The binder covers a patch of a beta-galactosidase from Phaseoleae made up of a strand and a neighbouring loop that carries hydrophobic and aromatic side chains. It is a 91-residue minibinder, which lays its own short strand along the target's and sets its second helix against the loop. All structures and binding outcomes here are computed predictions, not laboratory measurements.

Target sequence: MEVHSNNKRSSYCNLNNINIATTKSGRIILGKPEWNVVVTNNCNCAQSQIKLLCQGFQTSEIVSPSILALQGDSCLLINGNPLKGFASVSFSYAWDVPYFLRPLTSHTTC

Starting binder sequence: EKLHKLNAEEKKALEELIERLRRIIEEYDDANELVDEMFRALQDAARKYPKMFKGIDLPGSQVEGPGFSAAFMKKQIRELIEKFEKALAAQ

The predicted pose of the binder on its target:
């Protein structure tokens, strides 16, 4: 008889493995401090169609839509392309206070 | 970047932001709710008084994981409050 243990599910790769770090670059862009963002997929499986919370997102330093595309209240990361396991993508924006572009949805491919 | 000298309305708004952040720490224990409430508070204040934050050394943020904890977020919010209190005291 098989018993489904927590250990078998502890390697689950999902949205909680998307890490977002925002740090101040030290530069000022059109009067707004610049923020560097690094999005990391901290698991073995690829994650695609990654969307971040970005309601009301504004920036004086335009982010390439190929990296971050505004879609109403959410933002699509890298056109929905897979972020491979343990890979990162980076971008910068400039605003008076940081946005905490937290992950909303993703699709995992193992 | 030089600390912006706050007018009376901005001082009141910063005091209100500090109190709002304290309430967020007390009222929420979910990491996502803490992030969302902190974000809303900051953006509401910035929309009203965009220069209020000029020269304040706002910290970055980090979501660690397999996720981030409520404890981590409360620590981040407390550090933000301390920076705002320091900016207020410098007036």
């Amino acid at each position: 008889m098989e018993v489904h243990s927590n250990n078998k599910r502890s390697s689950y790769c999902n949205l909680n493995n998307i890490n977002i770090a925002t740090t101040k670059s030290g530069r000022i862009i059109l009067g707004k401090p610049e923020w560097n963002v690094v999005v990391t997929n901290n698991c073995n499986c690829a994650q695609s169609q990654i969307k971040l919370l970005c309601q009301g997102f504004q920036t004086s330093e335009i982010v390439s839509p190929s990296i971050l595309a505004l879609q109403g209240d959410s933002c699509l990361l890298i056109n929905g392309n897979p972020l491979k396991g343990f890979a990162s993508v980076s971008f910068s924006y400039a605003w008076d206070v940081p946005y905490f572009l937290r992950p909303l949805t993703s699709h995992t491919t193992c | 970047e030089k600390l912006h000298k706050l007018n009376a309305e901005e001082k009141k708004a910063l005091e209100e932001l500090i109190e709002r952040l304290r309430r967020i720490i007390e009222e929420y224990d979910d990491a996502n709710e803490l992030v969302d409430e902190m974000f809303r508070a900051l953006q509401d204040a910035a929309r009203k008084y965009p220069k209020m934050f000029k020269g304040i050394d706002l910290p970055g943020s980090q979501v660690e994981g397999p996720g981030f904890s409520a404890a981590f977020m409360k620590k981040q919010i407390r550090e933000l409050i301390e920076k705002f209190e320091k900016a207020l005291a410098a007036q």

What does p.Asp57Asn do in the loop leading to the binder's strand? Predicted affinity falls, so the starting design stays. Asp57 forms a salt bridge with target Lys24, whereas the Asn design cannot be placed on the target with confidence. The amide is similar in size but neutral, so the lost charge may contribute.

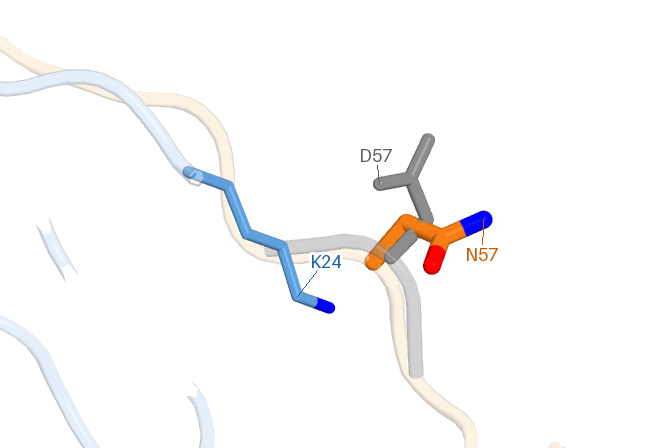
The p.Asp57Asn change is shown with target Lys24, with the old side chain in gray, the new one in orange and target residues in blue. Throughout, dashed lines are the polar contacts of just the one model drawn; the description keeps to bonds found in a majority of the models.

How does p.Ser61Met fare in the binder's strand? The modelled interaction gets much stronger, making this the best design so far. Both residues pair their backbone with target Thr22 and lie against target Phe100, but the long, nonpolar Met probably covers that ring better than a small, polar Ser. Binder Val35 also gains contact with target Arg102, binder Leu42 meets target Phe100, and binder Ile56 gains a backbone hydrogen bond to target Lys24.

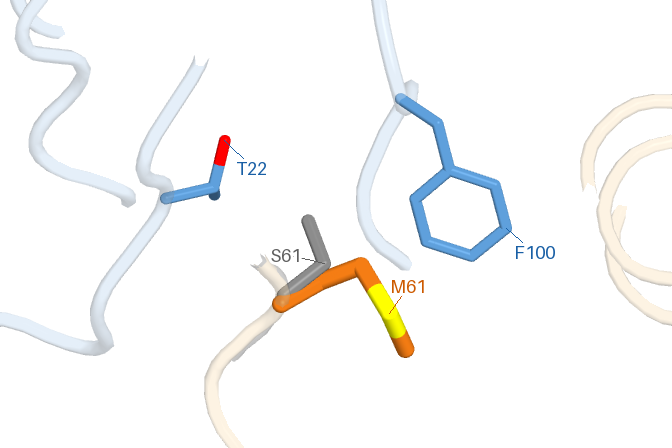
Target Thr22 and Phe100 are drawn with p.Ser61Met.

With Met61 in place, what follows from p.Ile56Glu in the loop before the strand? The predicted effect is strongly negative, and Ile stays. Ile56 makes a backbone hydrogen bond to target Lys24, while the Glu design has no reliable bound arrangement. An acid near a lysine may look attractive, but the hydrophobic side chain may be needed to hold this loop in shape.

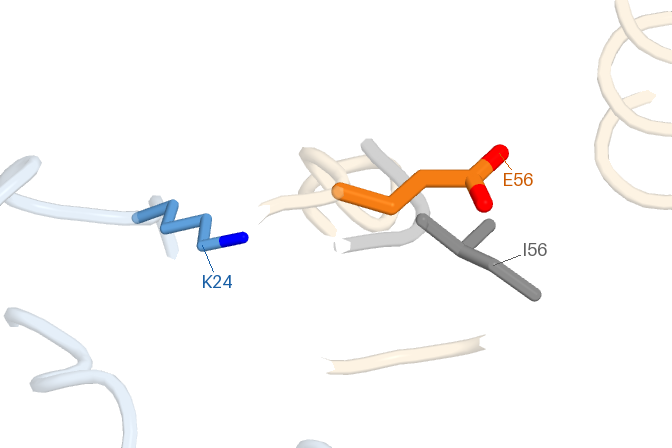
The p.Ile56Glu change appears with target Lys24.

What happens with p.Met38Trp in the second helix? This design is predicted to bind much worse and is set aside. Met38 rests against target Phe100, but Trp finds no lasting contact. Binder Val35, Phe39 and Leu42 also lose their contacts with target Arg102, Gln55 and Phe100, respectively, suggesting that the rigid, bulky ring unsettles this face of the helix.

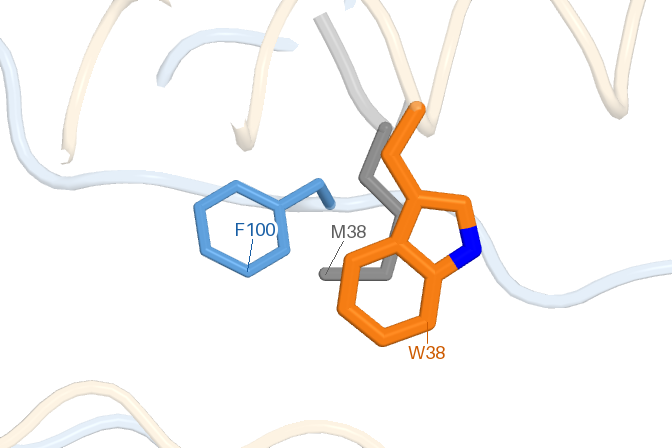
Target Phe100 is shown with p.Met38Trp.

Back in the loop, how does p.Asp57Glu compare? Predicted affinity falls sharply, so Asp remains. In the best design so far, Asp57 only grazes target Lys24, and with Glu the binder's placement becomes uncertain. Since Glu keeps the charge and Asn roughly keeps the size, the position may need both a short side chain and a negative charge.

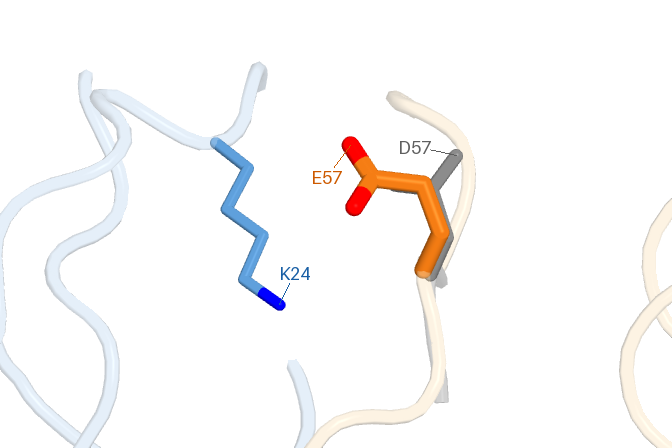
The p.Asp57Glu change is drawn with target Lys24.

What comes of p.Glu1Lys at the binder's amino terminus? It is predicted to be very damaging and is not kept. Glu1 just brushes target Ile28, and Lys has no consistent partner. Further along the chain, binder Val63 loses its packing against target Ile20 and Arg102. The faint terminal contact does not explain so large an effect.

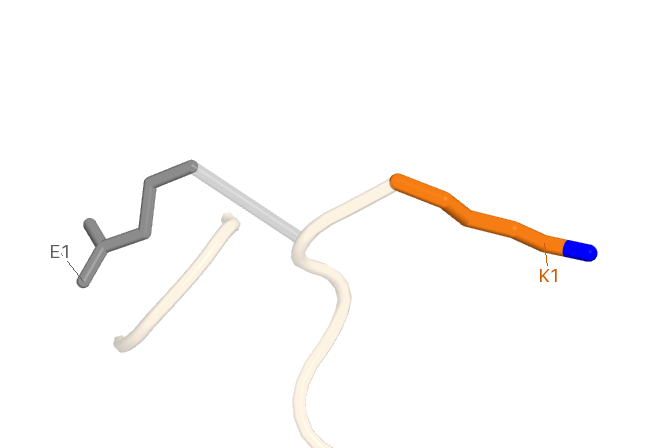
For p.Glu1Lys, the old binder is laid onto the new pose, with no target residue near enough to draw.

And p.Pro66Ser, in the loop after the strand? The modelled interaction gets much weaker, and Pro is retained. Pro66 has no persistent target contact here, while Ser makes a hydrogen bond to target Asn16. However, binder Phe39, Leu42 and Val63 no longer pack against target Gln55, Phe100 and Ile20, respectively. Proline's restraint on the backbone may be worth more than the new bond.

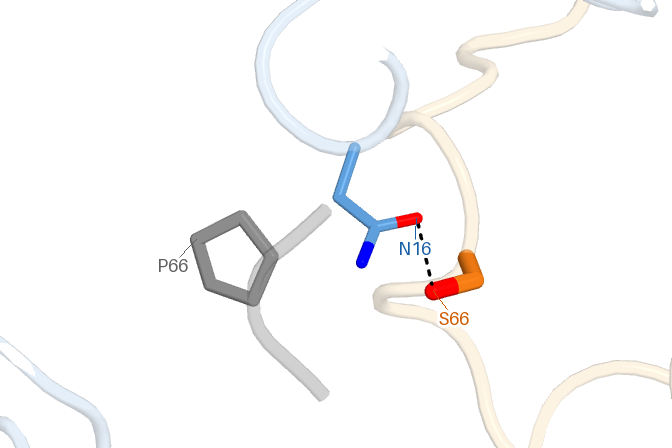
Target Asn16 appears with p.Pro66Ser, the old binder overlaid on the new pose.

What is the effect of p.Phe39Gly in the second helix? Predicted affinity rises greatly, and Gly39 joins Met61 in the best design so far. Phe39 lies against target Gln55, Tyr99 and Phe100, whereas Gly hardly reaches Phe100. Binder Gln43, a helical turn away, gains hydrogen bonds to target Trp95 and Tyr99, so the ring may have obstructed a better fit. The backbone bond to target Lys24 shifts from binder Ile56 to Leu58, while binder Val35 and Leu58 lose contact with target Arg102 and Trp35, respectively.

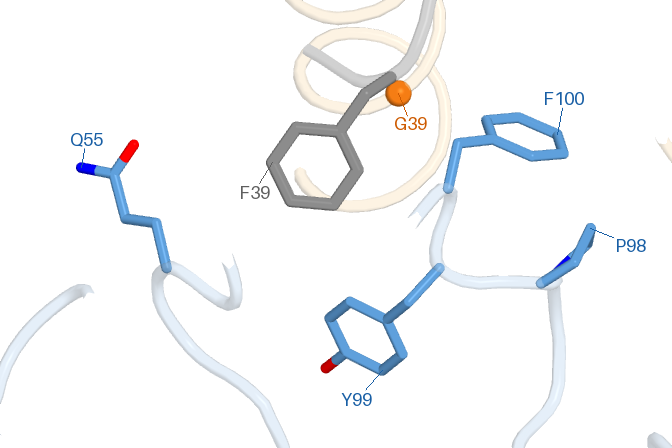
The p.Phe39Gly change is shown with target Gln55, Pro98, Tyr99 and Phe100.

On the same helix, how does p.Leu42Ile fare? The design is predicted to bind worse, so Leu stays. Either side chain contacts target Val97 and Phe100, but with Ile, binder Val35 leaves target Phe100 and binder Leu58 loses its backbone bond to target Lys24. Branching closer to the backbone may alter how the helix sits.

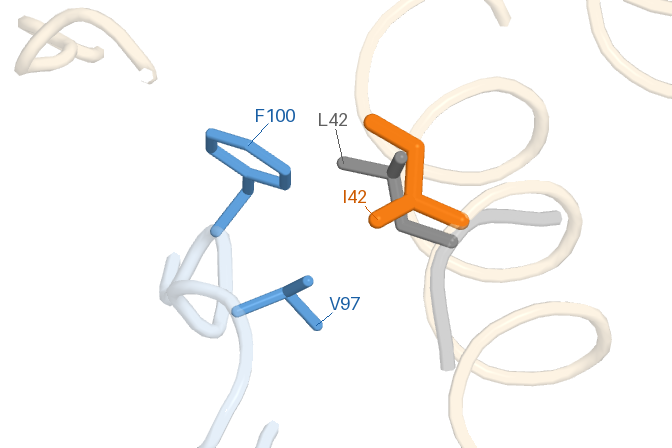
Target Val97 and Phe100 are drawn with p.Leu42Ile.

What does p.Gln62Asn do in the strand? Predicted affinity is essentially unchanged, and Gln is kept. Gln62 lies against target Asn19, while the shorter amide meets target Ala21, apparently an even trade.

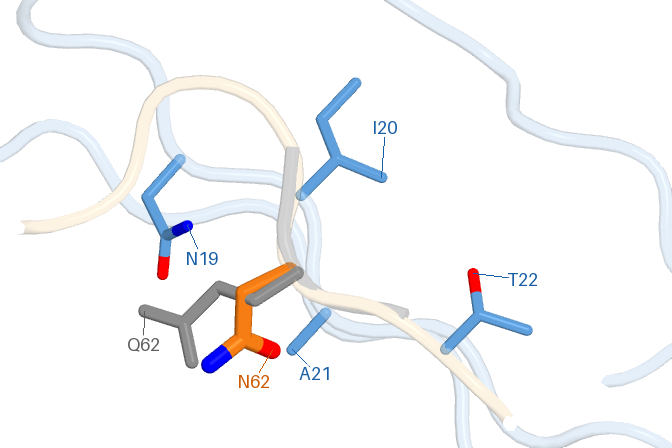
The p.Gln62Asn change appears with target Asn19, Ile20, Ala21 and Thr22.

Just past the strand, what about p.Glu64Met? It is predicted to be tolerated, without a clear gain, and is not carried forward. Met keeps Glu's backbone hydrogen bond to target Asn19 and its contact with target Pro103, and also reaches target Asn16 and Ile18. Extra side-chain packing seems to count for little here.

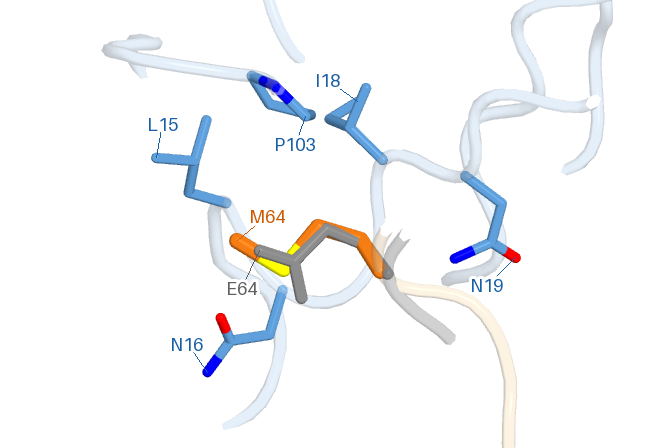
Target Leu15, Asn16, Ile18, Asn19 and Pro103 are shown with p.Glu64Met.

Returning to the strand, how does p.Gln62His compare? The predicted effect is neutral, so Gln again stays. Packing against target Asn19 gives way to glancing contact with target Ile20 and Ala21, and binder Glu64 loses its backbone bond to target Asn19. Together with the Asn design, this suggests that the position accepts various polar side chains.

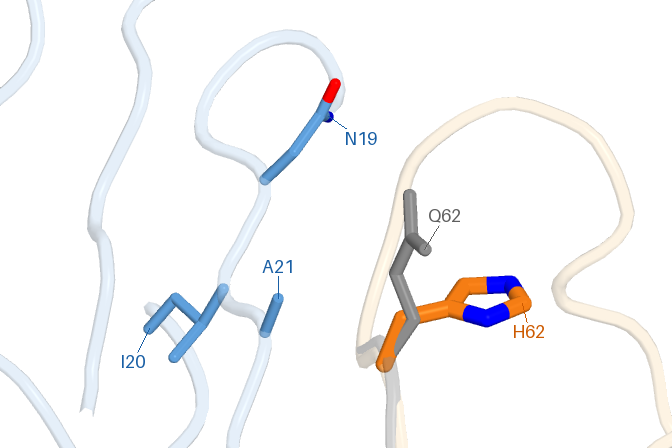
The p.Gln62His change is drawn with target Asn19, Ile20 and Ala21.

What follows from p.Glu64Gly in the adjoining loop? It is predicted to be advantageous and gives the best design so far. The backbone bond to target Asn19 survives, while contact with target Pro103 goes. Binder Val35 moves from target Phe100 to Arg102, and binder Leu58 regains target Trp35. Target Lys24 takes its backbone bond from binder Ile56 instead of Leu58 and loses its salt bridge with binder Asp57. As Glu and Met perform alike, glycine's backbone freedom may be what lets the interface settle.

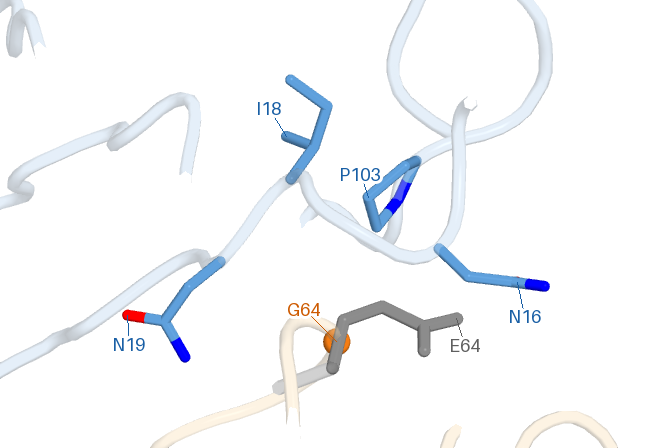
Target Asn16, Ile18, Asn19 and Pro103 appear with p.Glu64Gly.

With Gly64 carried forward, what does p.Met61Leu do in the strand? The modelled interaction is about as strong as before, and Met remains. Leu preserves the backbone pairing with target Thr22 and the contact with target Phe100. Binder Val35 gains target Phe100, while binder Gln43 loses its hydrogen bond to target Tyr99 and binder Val63 its packing against target Ile20 and Phe100. A sizeable nonpolar side chain, which Ser lacks, seems to be what matters.

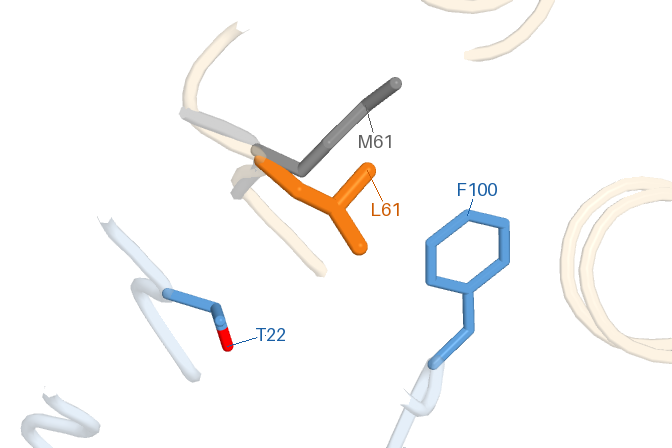
The p.Met61Leu change is shown with target Thr22 and Phe100.

How does p.Pro50Lys fare in the loop after the second helix? Predicted affinity holds level, and Pro is kept. Both residues only skim target Asp96. Despite the opposite charges, no salt bridge appears.

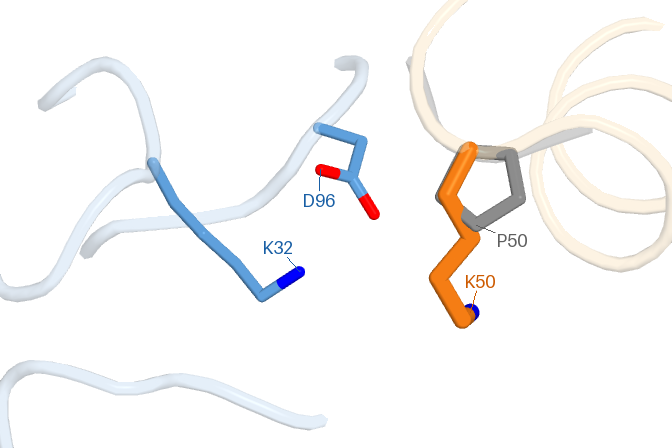
Target Lys32 and Asp96 are drawn with p.Pro50Lys.

What happens with p.Glu1Arg at the amino terminus? The design is predicted to bind about equally well, so Glu stays. The faint contact with target Ile28 disappears, and Arg finds no stable replacement. Because Arg is positive too, charge reversal alone cannot explain the predicted damage from Lys.

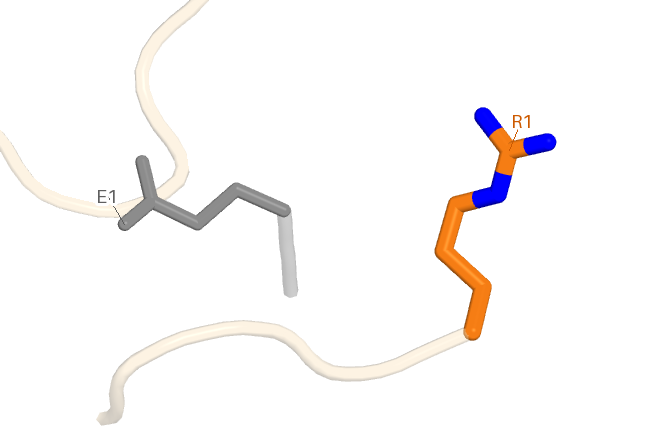
The p.Glu1Arg change is shown with the old binder overlaid on the new pose and no target residue close enough to draw.

The best design overall is p.Phe39Gly + p.Ser61Met + p.Glu64Gly. It is predicted to bind far better than the starting design, and its interface is modelled with confidence.

Final binder sequence: EKLHKLNAEEKKALEELIERLRRIIEEYDDANELVDEMGRALQDAARKYPKMFKGIDLPGMQVGGPGFSAAFMKKQIRELIEKFEKALAAQ

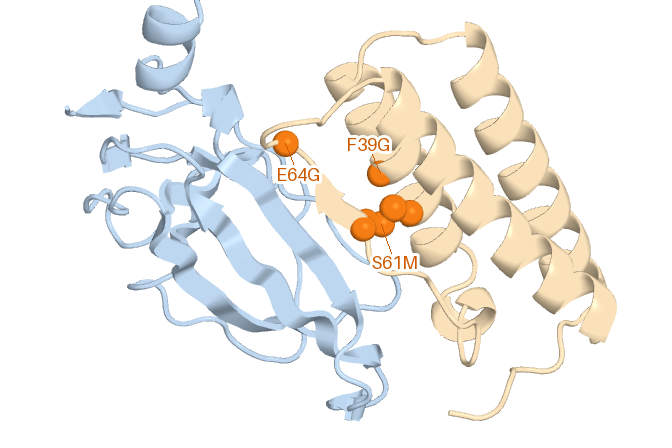
The whole final complex is shown with the target in pale blue, the binder in pale orange and the side chains that differ from the start as orange spheres.

Against this target, the predictions favor nonpolar cover for target Val97 and Phe100, supplied by binder Met38, Leu42, Ala46, Phe53, Val63 and Met or Leu at position 61. Polar contacts flank that patch: binder Asp36 forms a salt bridge with target Arg102, and binder Gln43 hydrogen bonds to target Trp95, Tyr99 and the Pro98 backbone. Binder residues 61, 63 and 65 pair backbone to backbone with the target between Asn16 and Thr22.

Within the binder, the predictions also favor Gly at 39 and 64, probably for room and flexibility, and keeping Ile56, Asp57 and Pro66 in the loops. Positions 50 and 62 tolerate the alternatives tried. The predictions argue against Trp at 38, Ile at 42, Glu at 56, Asn or Glu at 57, Ser at 66 and Lys at 1. They favor the fit of the whole interface over extra contacts at any one side chain.